The target was N-(5'-phosphoribosyl)anthranilate isomerase from Streptococcus gordonii.

Target sequence: MTKVKICGLSTASAVETACQAGADYIGFVFAESRRRVSLEQAQKLAALVPSTVRKVGVFVSPSLAELQEAISVANLDLVQIHGDFDEELLTQIDRPVIQAYQVKGALKDVSQQADYLLFDAPLAGSGRTFDWQAFDKSQIHQPFFIAGGLNAGNVREAIQHFAPYAVDVSSGVETDAQKDLEKIKEFIERVKDGI

Starting minibinder sequence: QSPIDRAAVDRLLWAMRDDGLDPEEFEEAYESMLSSFIEERRAAGLEDGDESDEERFERLRRRAREEREEELQ

Co-folded model of the target and the binder:
């Protein structure tokens, strides 16, 4: 069964809704964006998360020290890395790693050491998908997440096309740039129930 | 391109994309990222040359905008 990640959570109600609806992963964004949380905010939100749900910290070109601090303070279960990070340092991270890539054509130089890969649209958070027909997973040997432009209307098609380990959504469950509790429930239901 | 510069461009790109930040929110994020950039350069022992850290960061902002425009083509 395909796993579901709800990313960019910054309020207690959104966290609780995602967890109660059956999310497998939730994401806290530490990079500058409308969805950004501080380490202190993430720590408070993490306390609401049941042990059956994995907490993912999302970073852009972090230092190792930044990752280590956030893991400790926010009690993260995984880290998700966008941008640049020294491949040799991945083994020093004491949590599973999701290495993210923006799909802009042929995949090249995907990490062989990351525990998971994540494939996103080149305009992250834009609500647009990347070219699914051009995606070639022959070089992918790890479980992978599909992200970028997903919503309740297209997530079943993405699952059928990619057969991913997980799907990831952020803006596709928002209304007026705020997490929409009903859209969160609907997205998870579409992934989990197959309807 | 130095690792600190590349990281700054990546973070600026992240903040610029899609429905990221409105202009006022972006200005706050810009100042926060600039402060981090200055601290990272100081910790790395890098000194201002002909270009201040503020001028350098603004140049990196322009580079991030150029990269974003290339993504949209």
């Amino acid at each position: 069964m395909t796993k579901v990640k709800i990313c960019g959570l910054s309020t207690a109600s959104a966290v609780e809704t995602a967890c109660q609806a059956g999310a497998d992963y939730i994401g806290f964004v530490f990079a500058e964006s409308r969805r950004r949380v501080s380490l202190e905010q993430a720590q408070k939100l993490a306390a609401l998360v049941p042990s059956t749900v994995r907490k993912v910290g999302v970073f852009v070109s972090p230092s190792l020290a930044e990752l280590q601090e956030a893991i400790s303070v926010a009690n993260l279960d995984l880290v998700q890395i966008h941008g640049d990070f020294d491949e040799e340092l991945l083994t020093q991270i004491d949590r599973p790693v999701i290495q993210a890539y923006q799909v802009k054509g042929a995949l090249k130089d995907v990490s062989q050491q990351a525990d998971y890969l994540l494939f996103d649209a080149p305009l992250a958070g834009s609500g647009r998908t990347f070219d699914w027909q051009a995606f070639d997973k022959s070089q992918i040997h790890q479980p992978f997440f599909i992200a970028g432009g997903l919503n309740a209307g297209n997530v079943r098609e993405a699952i059928q096309h990619f057969a991913p380990y997980a799907v990831d959504v952020s803006s596709g469950v928002e209304t007026d740039a705020q997490k929409d509790l009903e859209k969160i429930k609907e997205f998870i239901e579409r992934v989990k129930d197959g309807i | 391109q130095s690792p600190i510069d590349r990281a700054a461009v990546d973070r600026l790109l992240w903040a610029m994309r899609d429905d990221g930040l409105d202009p006022e929110e972006f200005e706050e994020a810009y100042e926060s990222m600039l402060s981090s950039f200055i601290e990272e350069r100081r910790a790395a022992g890098l000194e201002d040359g002909d270009e201040s850290d503020e001028e350098r960061f603004e140049r990196l902002r322009r580079r991030a905008r150029e990269e974003r425009e290339e993504e949209l083509q």

All structures and binding outcomes described here were computed, and none was measured.

## Candidate 1: D10Q and A29V

The binder mutations D10Q and A29V were predicted to be probably deleterious, so the starting design remained the baseline. In helix 1, D10 had hydrogen-bonded to target S61 and the backbone of target D84, whereas the longer glutamine only rested against target G83. V29 added contact with target S33, which may not have made up for the lost bonds.

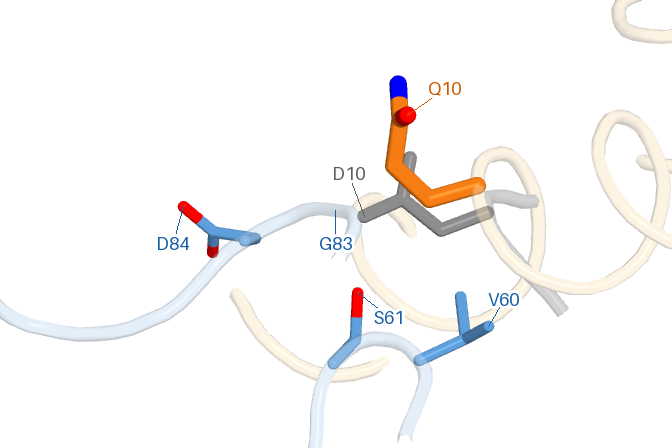
D10Q near target S61, G83 and D84, with the old side chain gray, the new one orange and target residues blue. These views use one predicted model apiece and draw its polar contacts as dashes; the text goes by what most predictions agree on, which may be fewer bonds.

## Candidate 2: D10N and W14F

With D10N and W14F, predicted binding was essentially unchanged, and neither was kept. N10 preserved hydrogen bonding to target S61 and D84. In helix 1, W14 had sat against target A31, V58, V60 and H82; phenylalanine exchanged V58 for V29 and S33. This largely nonpolar patch seemed to accept either ring.

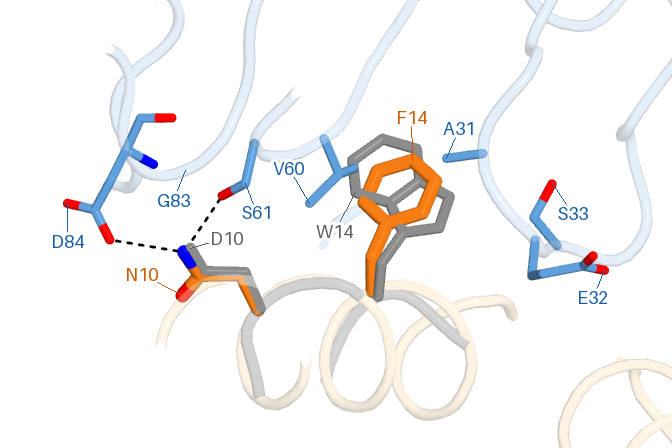
W14F and D10N beside target A31, S33, V60, S61 and D84.

## Candidate 3: R11W and D19E

R11W with D19E was predicted to impair binding severely and was rejected. The binder could no longer be placed reliably. Its R11 had hydrogen-bonded to the backbone of target V60 and S61 and formed a salt bridge with target E66, a network that tryptophan is poorly equipped to reproduce. Binder D19 had only grazed target R34, making R11W the likelier cause.

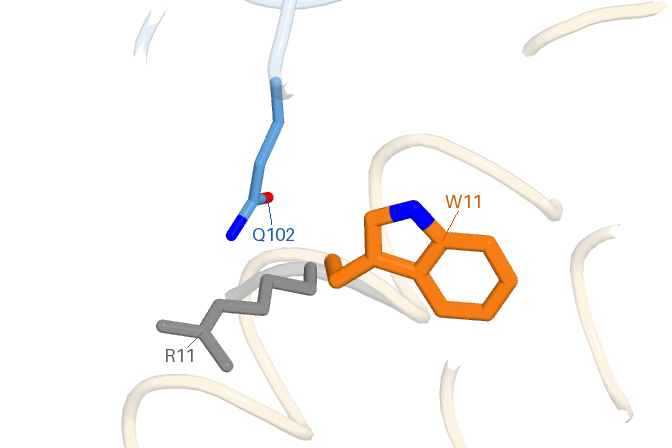
R11W near target Q102, with the old binder laid onto the new pose.

## Candidate 4: G20Y and L21Q

The loop mutations G20Y and L21Q were far inferior by the score and were dropped. No dependable binding mode emerged. The backbone of G20 had hydrogen-bonded to target R34, while L21 lay against target S33 and R34. Losing a flexible glycine may have distorted the loop, though neither mutation was tested alone.

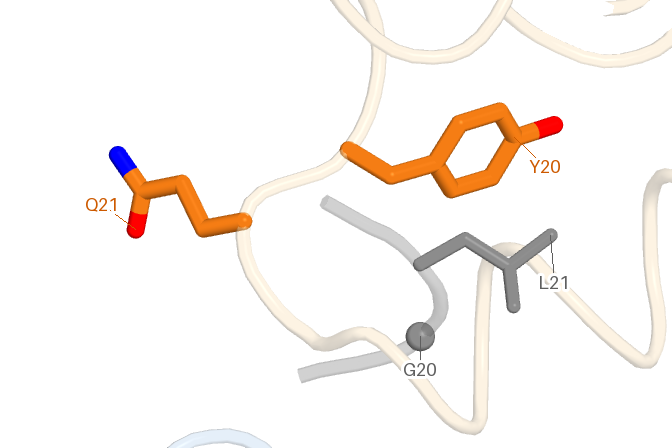
L21Q and G20Y, with the old binder superimposed on the new pose.

## Candidate 5: R11Y and R17V

Predicted binding was sharply reduced by R11Y and R17V, and the baseline stood. The binder's position became uncertain. Tyrosine replaced the arginine that had held the target backbone at V60 and S61, and valine's side chain could not supply R17's hydrogen bond to target Q102. Together with candidate 3, this suggested that binder position 11 disfavors aromatic rings.

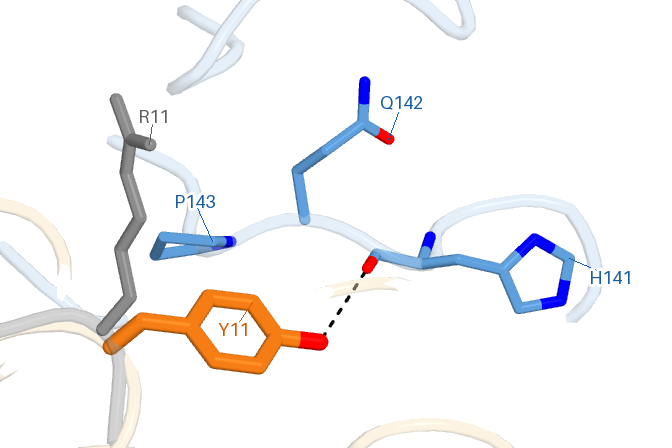
R11Y near target H141, Q142 and P143, with the old binder laid onto the new pose.

## Candidate 6: A15Y and L21Y

With A15Y and L21Y, the modelled interface improved slightly, and this became the baseline. A15 in helix 1 had scarcely reached target E32, but tyrosine lay against target E32 and S33. Y21 gave up leucine's contacts with target S33 and R34, and binder D19 gained a hydrogen bond to target S171. The gains apparently just outweighed the loss.

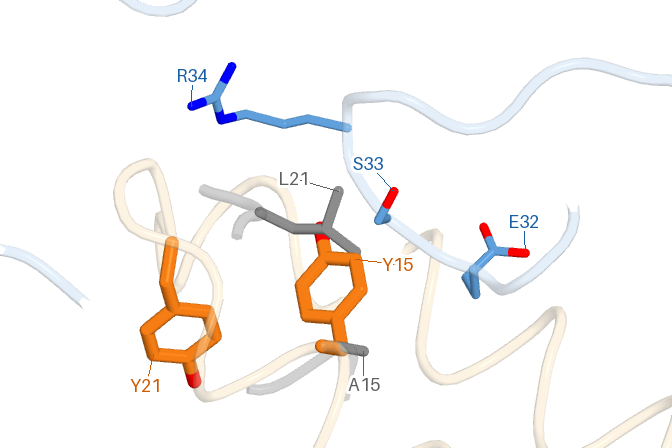
A15Y and L21Y beside target E32, S33 and R34.

## Candidate 7: W14F and D18E

W14F paired with D18E was predicted to be beneficial, and both were carried forward. F14 traded target V58 for V29 while retaining A31, V60 and H82. In the binder loop, D18 had formed salt bridges with target R34 and R35; the longer E18 kept the R35 bridge and settled against target S33. Because W14F had been part of a neutral pair earlier, D18E may have contributed more, but the backgrounds differed.

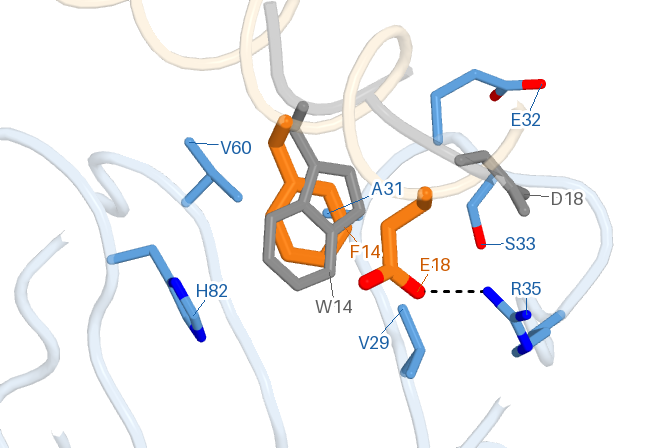
W14F and D18E among target V29, A31, S33, R35, V60 and H82.

## Candidate 8: R11K and S32R

R11K and S32R together were predicted to be neutral and were not adopted. K11 still touched target V60 and S61 but lost arginine's hydrogen bonds to their backbone. In helix 2, binder R32 replaced serine's hydrogen bond to target E32 with a salt bridge, while approaching the positive target R36. Gains and losses may have cancelled.

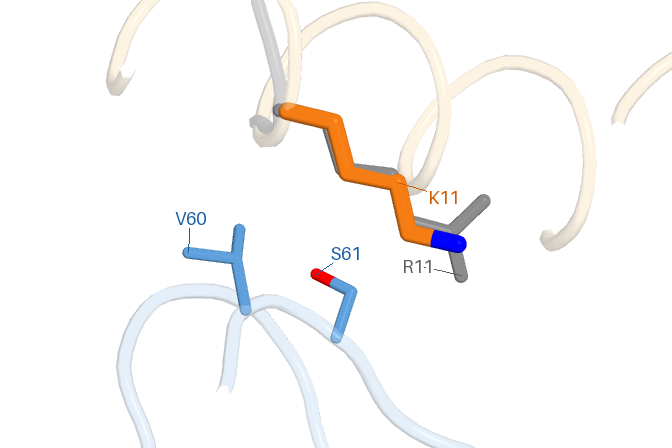
R11K next to target V60 and S61.

## Candidate 9: D10E and Y15A

D10E and Y15A left predicted binding about the same, so the baseline held. E10 lost the hydrogen bonds to target S61 and D84 and sat near D84's negative charge, while A15 surrendered most of tyrosine's contact. A new salt bridge from binder R6 to target D84 may have compensated.

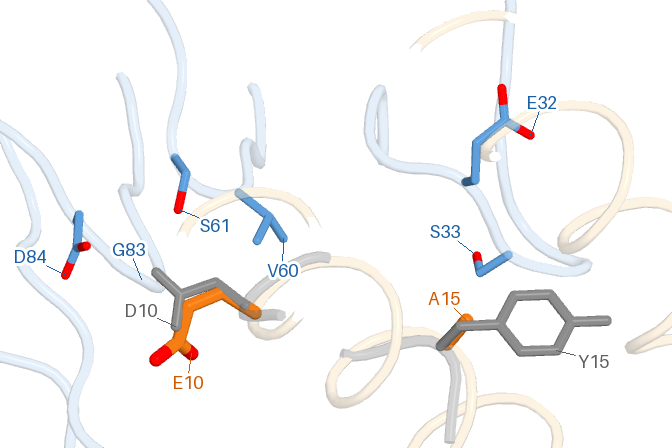
D10E and Y15A with target E32, S33, S61, G83 and D84.

## Candidate 10: D10N and E70M

The combination of D10N and E70M was neither superior nor inferior by the score and was set aside. Like aspartate, N10 hydrogen-bonded to target S61 and D84 and touched G83, suggesting that the charge was dispensable here. In helix 3, E70 had only brushed target K104, so little contact was lost when methionine found no lasting partner.

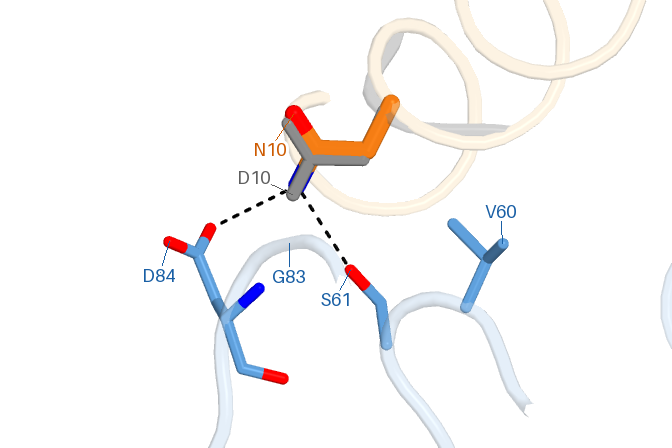
D10N beside target V60, S61, G83 and D84.

## Candidate 11: D10N and S32R

When D10N was combined with S32R, the modelled interface deteriorated drastically, and the pair was discarded. Binder D10 had hydrogen-bonded to target S61 and D84, and binder S32 to target E32, but the new complex was too uncertain for comparison. Each mutation had appeared in a neutral pair, and the contacts did not explain this result.

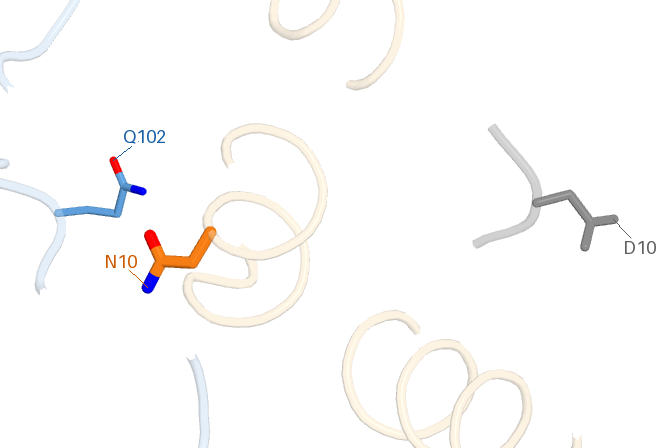
D10N near target Q102, with the old binder superimposed on the new pose.

## Candidate 12: Y21L and S32R

Y21L with S32R was predicted to improve binding and became the baseline. Binder R32 lay along target E32 and formed a salt bridge where serine had offered a hydrogen bond, despite the nearby positive charge of target R36. Neither tyrosine nor the restored leucine at binder position 21 touched the target consistently. The charge pairing plausibly helped, although candidates 8 and 11 showed that any benefit depended on the accompanying mutation.

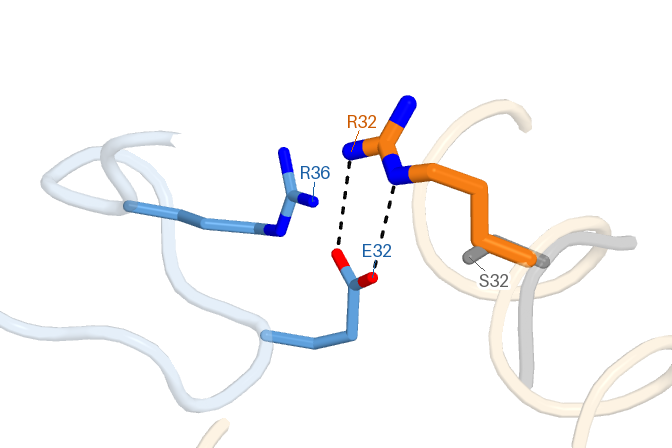
Binder S32R with target E32 and R36.

## Candidate 13: D10N and Y15V

Predicted binding was reduced by D10N and Y15V, so neither was retained. N10 hydrogen-bonded to target S61 and D84, but the smaller V15 kept target E32 and lost S33. Binder F14 also lost target V29, and the hydrogen bonds from binder E18 to target S33 and binder D19 to target R34 disappeared. This wider loosening may explain the decline.

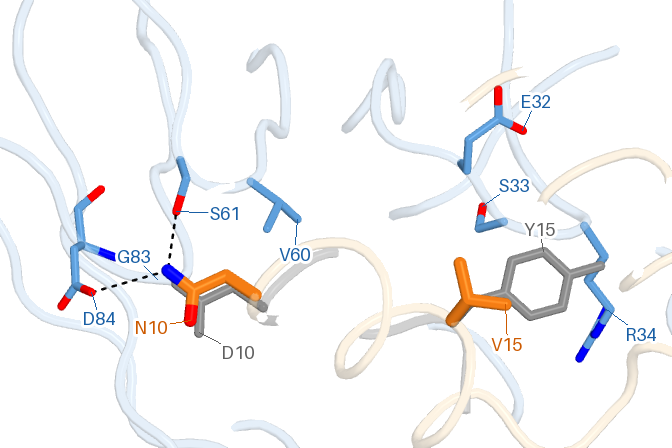
D10N and Y15V with target E32, S33, R34, S61 and D84.

## Candidate 14: L21M and S36E

L21M and S36E were inferior by the score, leaving the baseline in place. M21, like leucine, made no persistent contact. In helix 2, binder E36 reached target R36 to form a salt bridge that serine could not, but also came near the negative target E32. That repulsion, or binder E18's lost hydrogen bonds to target S33 and R34, may have outweighed the gain.

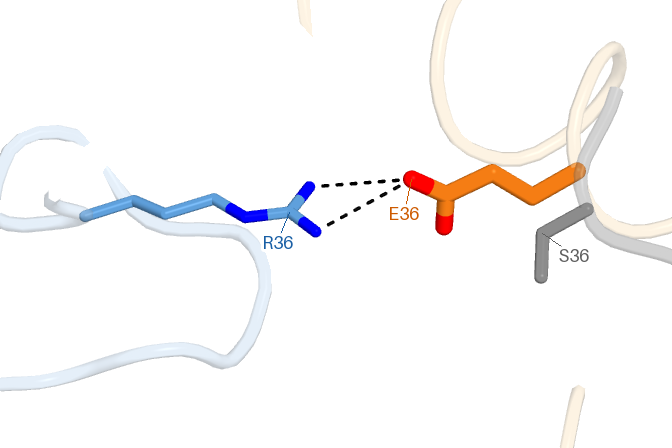
Binder S36E beside target R36.

## Candidate 15: Y15V and E18Q

Y15V with E18Q was predicted to be neutral and was not taken forward. V15 again lost target S33. Q18 stayed against that serine and replaced the salt bridge to target R35 with a hydrogen bond. It let go of target R34, but binder L21 picked up contact there, perhaps offsetting the loss.

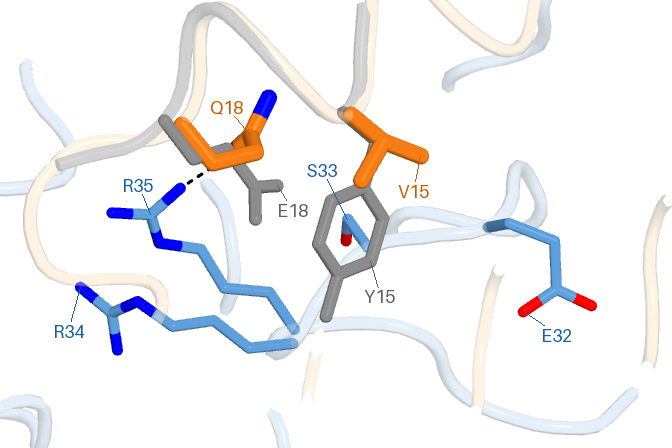
E18Q and Y15V along target E32, S33, R34 and R35.

## Candidate 16: R6N and R17L

The helix 1 mutations R6N and R17L were predicted to impair binding and were not kept. Position 6 only skimmed target D84 with either residue. R17 had leaned against target Q102, whereas leucine found no stable partner, and binder F14 lost target V29. The contacts pointed more toward R17L, without isolating it.

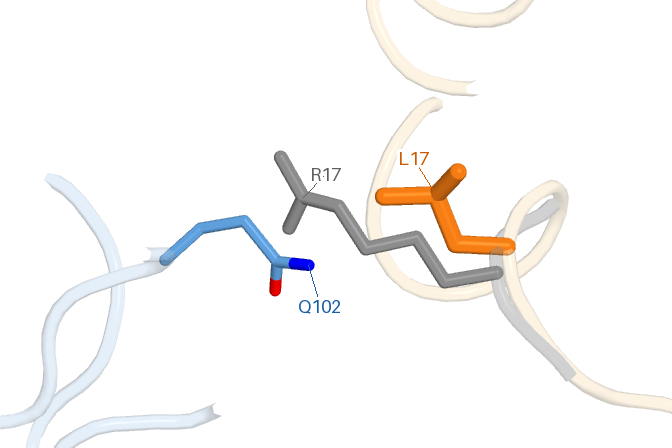
R17L next to target Q102.

## The resulting design

Candidate 12 was the best overall, with predicted binding greatly improved over the start and a confidently modelled interface. It carried W14F, A15Y, D18E and S32R, with position 21 returned to leucine.

Final sequence: QSPIDRAAVDRLLFYMREDGLDPEEFEEAYERMLSSFIEERRAAGLEDGDESDEERFERLRRRAREEREEELQ

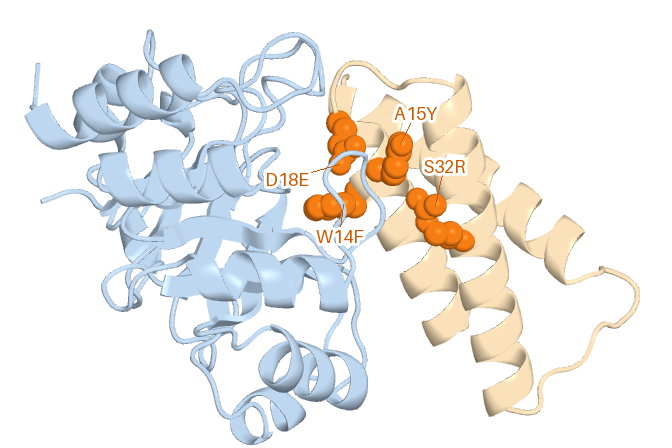
The whole final complex, with the target pale blue, the binder pale orange and side chains that differ from the start as orange spheres.

## What this target wants from a binder

Mutations came in pairs, so preferences at single positions are inferences. On binder helix 1, the predictions favor arginine at 11 to hydrogen-bond to the backbone of target V60 and S61, with lysine tolerated in one pairing. They also favor an aromatic ring at 14 against target V29, A31, V60 and H82, and arginine at 17 against target Q102. Aspartate at 10, beside target S61, was the safest choice, as replacements gave mixed results. Tyrosine at 15 covered target E32 and S33, though smaller residues sometimes did as well.

Along the target's E32 to R36 loop, the predictions favor a long polar side chain at binder position 18, glutamate or glutamine, reaching target R35. In the best design, binder R32 paired with target E32, supported by binder A29 and M33.

The predictions argue against aromatic residues at binder position 11, replacing G20 and L21 together, and the pairing of D10N with S32R. They also suggest caution with an acid at binder position 36, where attraction to target R36 came with proximity to the like-charged target E32.